The starting design was a 123-residue nanobody (VHH) against the bacterial immunity protein Imm1. All structures and binding outcomes described here came from computational prediction, and none was measured.

Target sequence: MVHMSAPDDKFREVWVEAPEGQSLCALINGDVGWLMYLRESGDAGFSSRNPDYDGDPKATVEYCLSNGQRDEYPRLWALPVSTVERAVEFFRAKHAPPPFITWHNDSGDGTNIPPMD

Starting nanobody: QVQLVETGGGLVQPGGSLRLSCTASGFTLSSSSMNWVRQAPGKGLEWLSGINGITDKTYYVDSVKGRFTISRDNAKNTLYLQMNSLQPDDTAVYFCARGNPFFVGLIERFGYWGQGTQVTVSS

Predicted complex (target, then binder):
Amino acid sequence: MVHMSAPDDKFREVWVEAPEGQSLCALINGDVGWLMYLRESGDAGFSSRNPDYDGDPKATVEYCLSNGQRDEYPRLWALPVSTVERAVEFFRAKHAPPPFITWHNDSGDGTNIPPMD
Amino acid sequence: QVQLVETGGGLVQPGGSLRLSCTASGFTLSSSSMNWVRQAPGKGLEWLSGINGITDKTYYVDSVKGRFTISRDNAKNTLYLQMNSLQPDDTAVYFCARGNPFFVGLIERFGYWGQGTQVTVSS
Repeated sequence: MVHMSAPDDKFREVWVEAPEGQSLCALINGDVGWLMYLRESGDAGFSSRNPDYDGDPKATVEYCLSNGQRDEYPRLWALPVSTVERAVEFFRAKHAPPPFITWHNDSGDGTNIPPMD
Repeated sequence: QVQLVETGGGLVQPGGSLRLSCTASGFTLSSSSMNWVRQAPGKGLEWLSGINGITDKTYYVDSVKGRFTISRDNAKNTLYLQMNSLQPDDTAVYFCARGNPFFVGLIERFGYWGQGTQVTVSS
């Protein structure tokens, strides 16, 4: 019997909730991941981009969400998992959007990324 | 200001069809997941369907697969739910709701809701 290392282990979904109401979500597939920052409950929020990506612009990354939803997003949005993990730890400590992440405004309201301070 | 307005509800016979519309203002539909949720008399909220705002992939609860179709027209900033083969237990108030851009079906994270439109399926 071939026992693969748990296939579900490559997919991770991490939520961190701040008591002030903002949250951070990380979706991870193996060596890469992708971040969302929400200013409050119901916020469309911000998602991460990777301006350093220089590979195939048509490539995608799949994420498997805890509710069974599977989606593919541009690979050029995906960050190294170490950067994603760093961002999660920053948010746990600071309750603010990690400043070393390039954020895209997904809300359509035209606002810039919220300032840290 | 974000607003969602549902229209298209009404009374229909079993086996009939309705199309619900949800017109959005104050945001671009393609920047969020959009969802249809219903509440039958005396029951809790039931998520039915969602469309991912970025990938355009659609998702359905098993009980409506094959009967309901979610779609949107980004030029009109409008979300639709085509409902076919309606049965009496489809009777409910139907809401559209805005979620975060990447998850459908997370009712507890929907921040903006329409007022709802009544659908009644009865002989």

Residues are numbered sequentially along each chain, not by an antibody scheme. CDR3 laid Phe102 and Phe103 on a hydrophobic target surface that included Trp15, Leu27, Trp34 and Met36. The backbone of binder Phe102 and Val104 hydrogen-bonded to the target's Asn67–Gln69 stretch, while CDR2 sat along target Gln69 to Trp77.

## Mutant 1: F102Y, G111A

In CDR3, Phe102 lay against target Trp34, Met36, Ser47 and Tyr73, and Gly111 grazed target Gly42. With both replaced, the mutant ranked about level with the start, which remained the current lead.

Tyr102 added hydrogen bonds to target Ser47 and Asp106, and Ala111 settled on target Gly42, but binder Ile54 lost target Trp77. The new bonds may only have repaid the cost of taking a hydroxyl out of water.

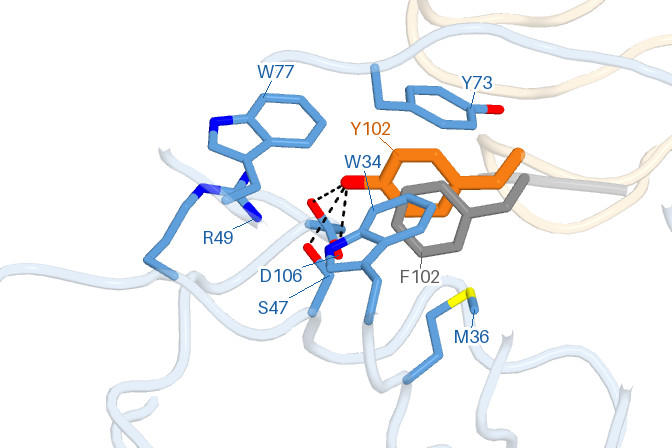
F102Y near target Trp34, Ser47, Tyr73 and Asp106, with the old side chain gray, the new one orange and target residues blue. Throughout, dashed lines are the polar contacts of just the one model drawn; a bond that most other predictions lack is treated as absent in the text.

## Mutant 2: F103K

The binder's Phe103 touched target Trp15, Cys25, Leu27, Met36 and Leu65. The calculation favored lysine here, and this mutant became the current lead.

Lys103 formed a salt bridge with target Glu13 and a hydrogen bond to Ser66, while resting against Leu65 and Asn67. Binder Phe102 traded target Trp34 and Ser47 for Trp15, Cys25 and Leu65. One ring apparently sufficed for that patch, leaving lysine to reach its polar rim.

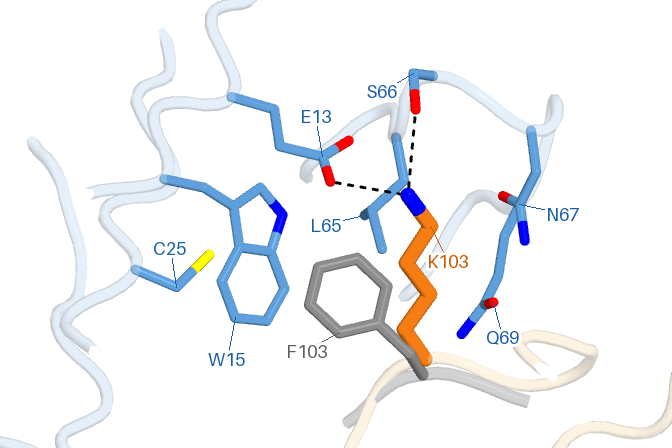
F103K with target Glu13, Trp15, Leu65, Ser66 and Asn67.

## Mutant 3: I54M, G99Q

Ile54 in CDR2 nestled among target Trp34, Tyr73 and Trp77, and Gly99 in CDR3 just reached target Gly42. The double replacement ranked far lower and was dropped.

The nanobody could not be placed reliably, so no new contacts could be read. Methionine may have fitted the aromatic cluster poorly, or glutamine may have crowded the base of CDR3.

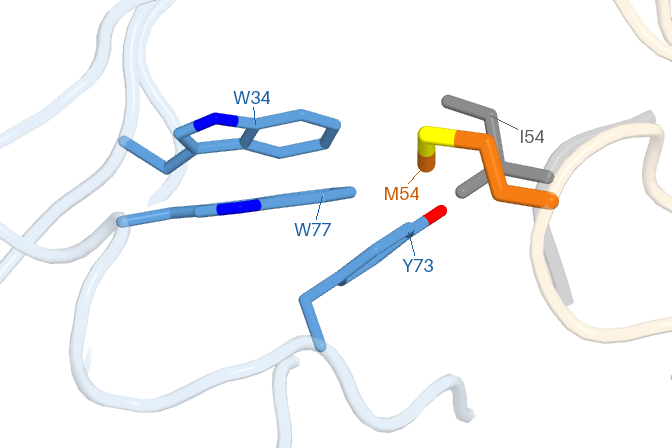
I54M laid onto the earlier design's pose, beside target Trp34, Tyr73 and Trp77.

## Mutant 4: Y59T

Tyr59 in CDR2 leaned on target Gln69 and hydrogen-bonded to Asp71 and the Arg70 backbone. Threonine was disfavored by the calculation, so tyrosine stayed.

Thr59 kept only a faint contact with target Gln69. Although it also carries a hydroxyl, threonine was probably too short to bond to this strand.

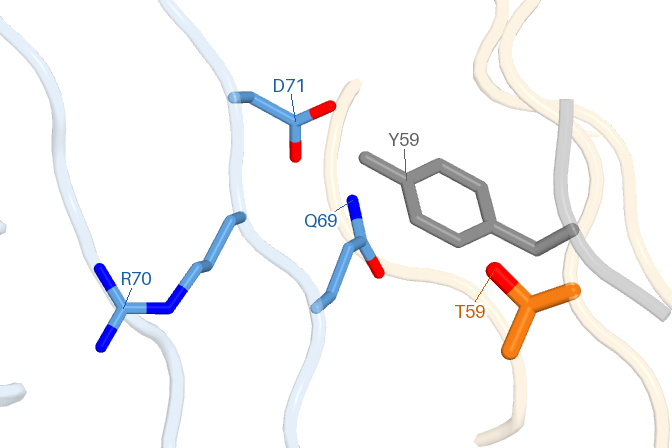
Y59T beside target Gln69, Arg70 and Asp71.

## Mutant 5: P101S, F102N

Binder Pro101 rested on target Ala44, and binder Phe102 covered target Trp15, Cys25, Met36 and Leu65. Making both polar left the mutant ranked far below the current lead.

The pose shifted. Ser101 scarcely met target Met36, and Asn102 retained only the backbone bond to target Gln69. Losing the buried ring was a likely cause, though removing proline may also have loosened the loop.

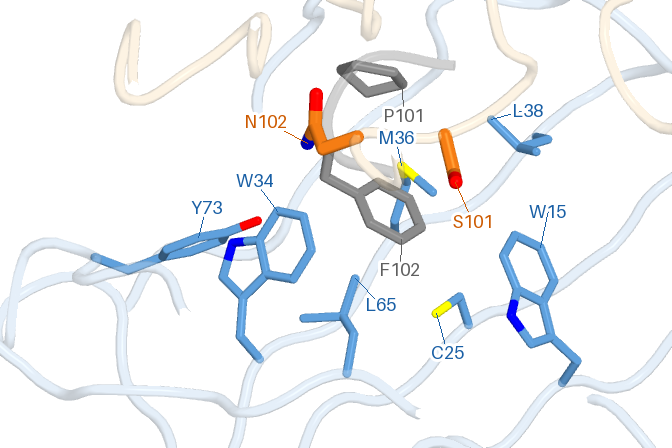
F102N and P101S with target Trp15, Cys25, Met36, Leu38 and Leu65.

## Mutant 6: L106N, G111A

Within CDR3, Leu106 had no lasting target contact and Gly111 brushed target Gly42. This pair ranked higher, and both replacements were carried forward.

Ala111 sat against target Ser41, and binder Tyr112 gained contact with target Gly42, while Asn106 found no steady partner. A closer fit to that target loop or the removal of an unused hydrophobic side chain could have helped. G111A had brought no gain alongside F102Y, so its share was uncertain.

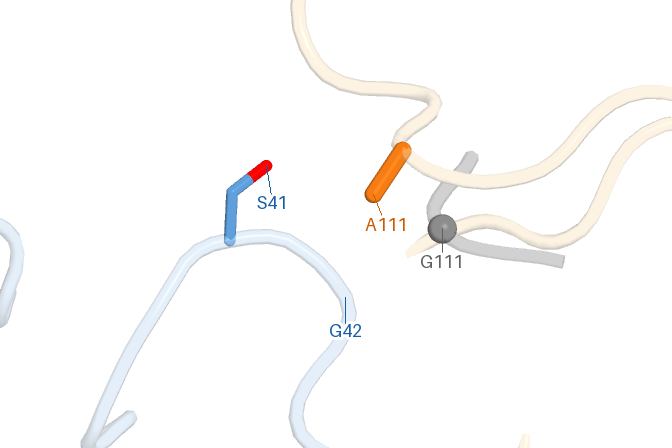
G111A next to target Ser41 and Gly42.

## Mutant 7: V104I

The binder's Val104 held target Asn67 and Gln69 through backbone hydrogen bonds. Isoleucine, one carbon larger, ranked lower, and the current lead was unchanged.

Ile104 made the same bonds, so the contacts did not explain the drop.

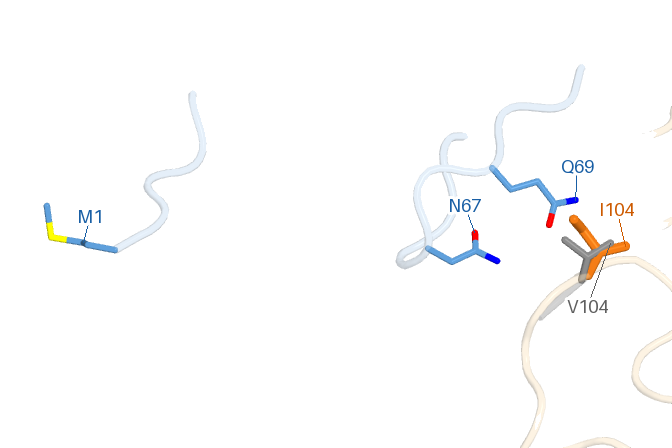
V104I with target Met1, Asn67 and Gln69.

## Mutant 8: S31P, I54P, K57R

Ser31 in CDR1 skimmed target Ala44 and Asp106. In CDR2, Ile54 contacted target Trp34, Tyr73 and Trp77, and Lys57 bonded to the target's Arg70 backbone. The calculation showed no real preference, and the replacements were not kept.

Pro31 still grazed target Asp106, Arg57 preserved the backbone bond, and Pro54 reached only target Tyr73. A new hydrogen bond from binder Thr55 to target Asp71 may have offset the reduced packing.

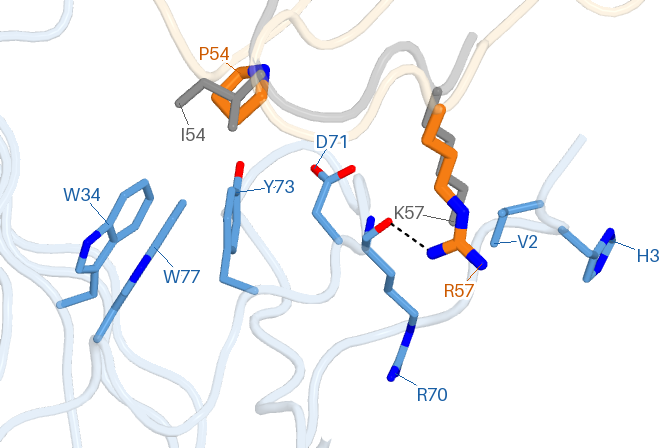
I54P and K57R with target Trp34, Arg70, Asp71, Tyr73 and Trp77.

## Mutant 9: N100F, R109F, Y112T

All three sites lay in CDR3: Asn100 lightly touched target Trp15 and Leu38, Arg109 formed a salt bridge with target Glu17, and Tyr112 lay on target Gly42. The mutant was strongly disfavored and was discarded.

The nanobody adopted a different pose, with Phe100 against target Leu27, Trp34, Leu65, Asp71 and Tyr73. Its Phe109 and Thr112 made little or no contact. The ring at position 100 may have competed with binder Phe102 for the hydrophobic surface.

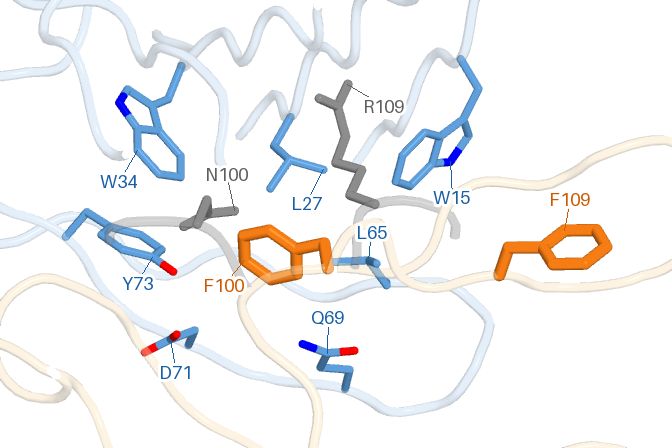
N100F and R109F, with the old binder laid onto the new pose, near target Trp15, Leu27, Trp34 and Tyr73.

## Mutant 10: L29V

Leu29 in CDR1 made no stable contact with the target. Shortening it to valine left the ranking essentially unchanged, and the current lead stood.

Val29 was equally uninvolved in the interface, which probably explained the indifference. Binder Ala111 lost its contact with target Ser41 at no evident cost.

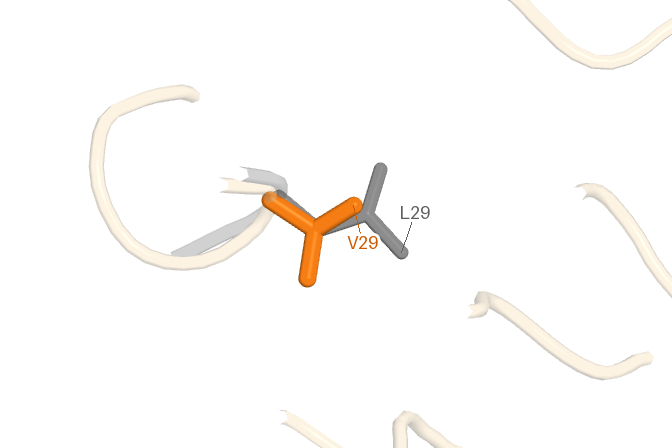
L29V, with no target residue close enough to draw.

## Mutant 11: L29V, G105R, R109M

Neither Leu29 nor Gly105 of the binder consistently touched the target, whereas its Arg109 paired with target Glu17. The triple mutant ranked higher and took over as the current lead.

Met109 lay against target Trp15, Arg105 just reached target Asn67, and binder Asn106 gained a hydrogen bond to that same asparagine. Since L29V alone had been neutral, the gain probably arose in CDR3, although the two replacements there were not separated.

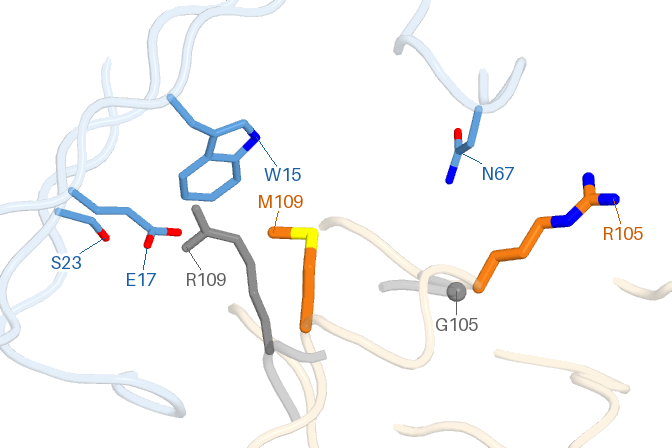
R109M and G105R with target Trp15, Glu17, Ser23 and Asn67.

## Mutant 12: N52E, T55S, K103H

In CDR2, Asn52 hydrogen-bonded to target Asp71 and Tyr73, and Thr55 touched that tyrosine. Binder Lys103 engaged target Glu13 and Leu65 through Asn67. Replacing all three sent the ranking far lower, and none was retained.

No dependable pose emerged. Glutamate may have been repelled by target Asp71, and histidine, shorter than lysine and mostly uncharged, was unlikely to sustain the salt bridge to target Glu13.

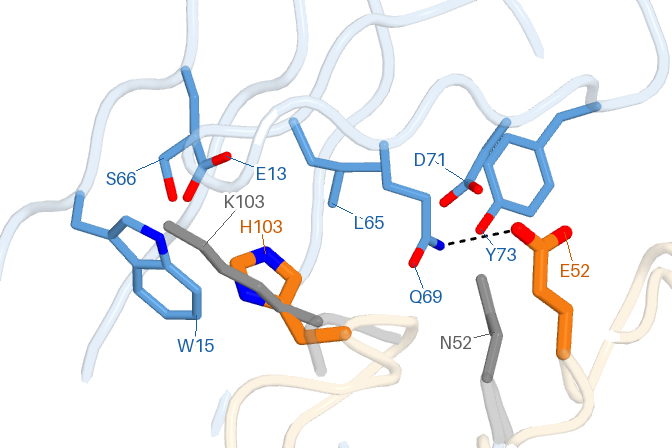
K103H and N52E with target Glu13, Leu65, Ser66, Asp71 and Tyr73.

## Mutant 13: T28I

Thr28 in CDR1 had no regular partner on the target. Isoleucine was neither favored nor disfavored, so threonine remained.

Ile28 found no partner either, suggesting that added hydrophobic bulk had nothing to act on here.

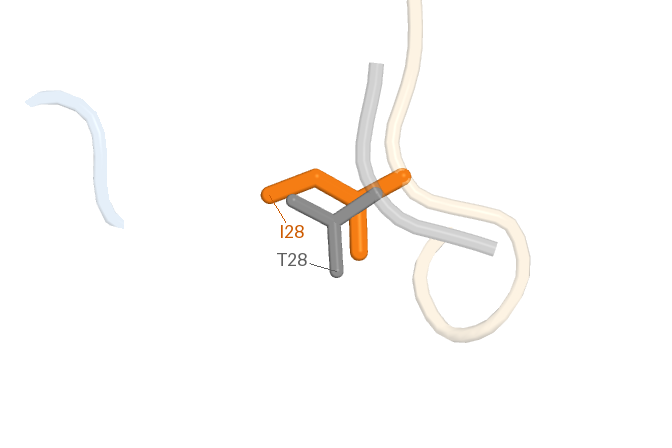
T28I, with no target residue within drawing range.

## Mutant 14: I54P, R105K, A111V

Binder Ile54 sat among target Trp34, Tyr73 and Trp77, while in CDR3 Arg105 grazed target Asn67 and Ala111 met target Ser41. Against the current lead, this mutant ranked far lower.

Pro54 kept only target Tyr73, and binder Lys103 lost its packing against target Glu13. Lys105 still grazed target Asn67, and Val111 touched target Ser41 and Gly42. Because I54P had been tolerated in mutant 8, proline alone was an incomplete explanation. The compensating bond to target Asp71 seen there did not appear, and the other replacements may also have mattered.

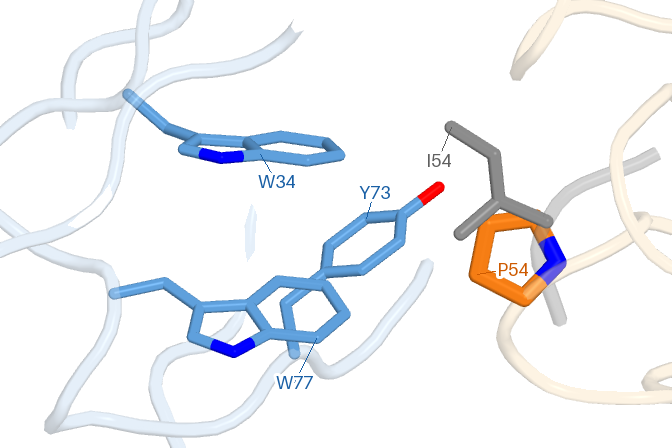
I54P beside target Trp34, Tyr73 and Trp77.

## Mutant 15: S33G, V104I

Ser33 in CDR1 lacked a steady target contact, and the backbone of binder Val104 bonded to target Asn67 and Gln69. The combination was favored by the calculation and became the current lead.

Neither position changed partners, but CDR2 adjusted. Its Lys57 gained a salt bridge to target Asp71, and its Tyr59 packed against that residue. Hydrogen bonds from binder Asn52 to target Asp71 and from binder Tyr59 to target Arg70 were lost. As V104I alone had ranked lower, glycine may have let the loops settle differently, though the replacements from mutant 11 had also changed the context.

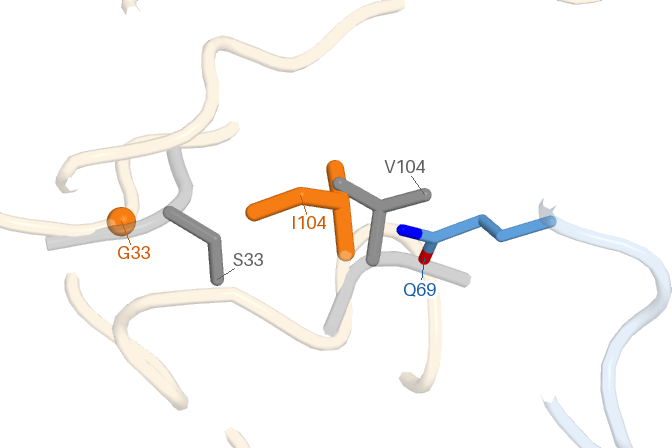
V104I and S33G with target Gln69.

## Mutant 16: S31G, R105Y, M109R

By now binder Ser31 and Arg105 hydrogen-bonded to the target backbone at Ser107 and Asn67 respectively, and binder Met109 rested on target Trp15. The calculation disfavored the three replacements, and they were set aside.

Tyr105 kept its bond and added packing against target Asn67 and Gln69. Gly31 lost target Ser107, and Arg109 exchanged target Trp15 for a salt bridge with Glu17. The lost serine bond or the lost charge at position 105 may have outweighed the additions.

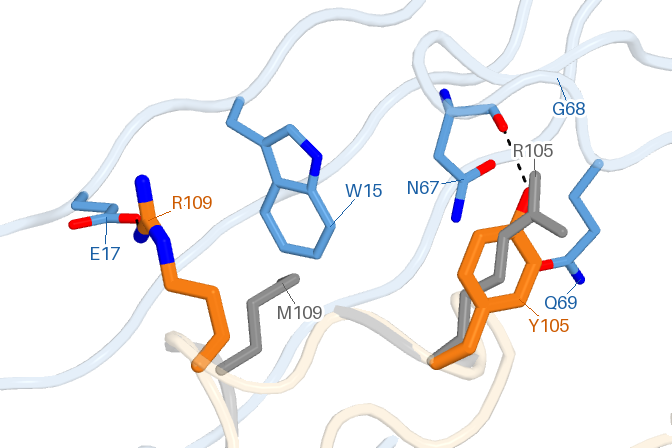
R105Y and M109R with target Trp15, Glu17, Asn67 and Gln69.

## Mutant 17: M109K

Binder Met109, lying against target Trp15, was replaced on its own. The lysine mutant ranked about the same, and methionine was kept.

Lys109 formed a salt bridge with target Glu17 instead. Charge pairing and hydrophobic packing seemed to be of similar value at this position.

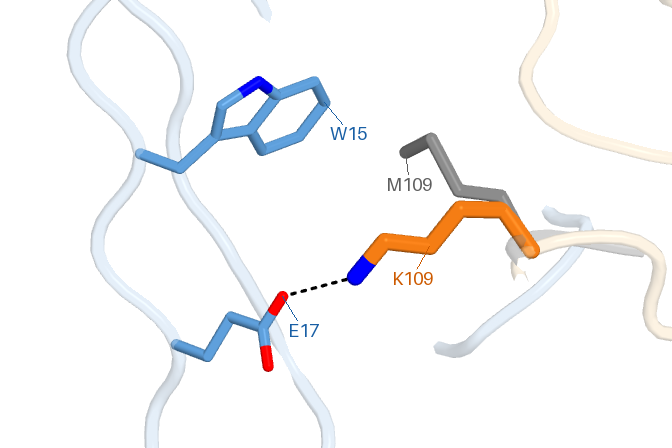
M109K beside target Trp15 and Glu17.

## The final design and what the target wants

The best design overall was mutant 15, carrying L29V, S33G, F103K, V104I, G105R, L106N, R109M and G111A. It ranked far higher than the start, and its interface was predicted with confidence.

Final nanobody: QVQLVETGGGLVQPGGSLRLSCTASGFTVSSSGMNWVRQAPGKGLEWLSGINGITDKTYYVDSVKGRFTISRDNAKNTLYLQMNSLQPDDTAVYFCARGNPFKIRNIEMFAYWGQGTQVTVSS

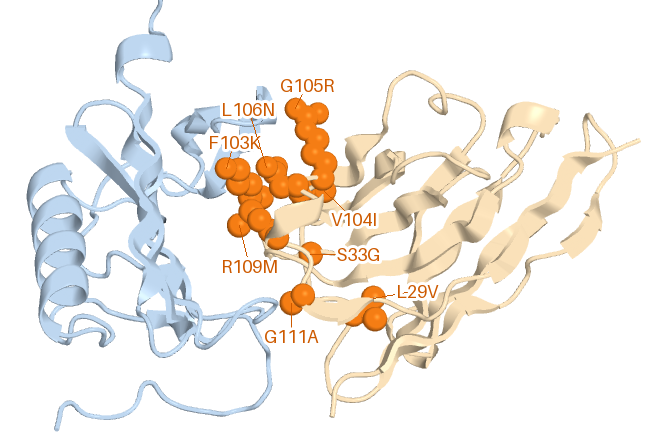
The whole final complex, with the target pale blue, the binder pale orange and side chains that differ from the start as orange spheres.

The predictions favor a hydrophobic center with polar partners around it. In CDR3, that means phenylalanine at 102 over target Trp15, Cys25, Leu27, Met36 and Leu65, with the binder's Pro101 beside it. Position 103 suits a long, positive side chain that reaches target Glu13; F103K was the only replacement to rank higher on its own. Binder residues 104 to 106 supply hydrogen bonds to target Asn67 and Gln69, and position 109 accepts either methionine or lysine.

In CDR2, the favored design has Ile54 against the target's aromatic cluster, a neutral Asn52 bonding to target Tyr73, and Lys57 and Tyr59 reaching target Asp71. The replacements tested singly at binder positions 28 and 29 made little difference.

The predictions argue against shortening binder Tyr59. On the evidence of combined replacements only, they also disfavor small polar residues at 101 and 102, an extra ring at 100, and an acid at 52 together with loss of the lysine at 103. Extra contacts did not guarantee a higher rank, and a replacement disfavored alone, such as V104I, could still belong to a favored combination.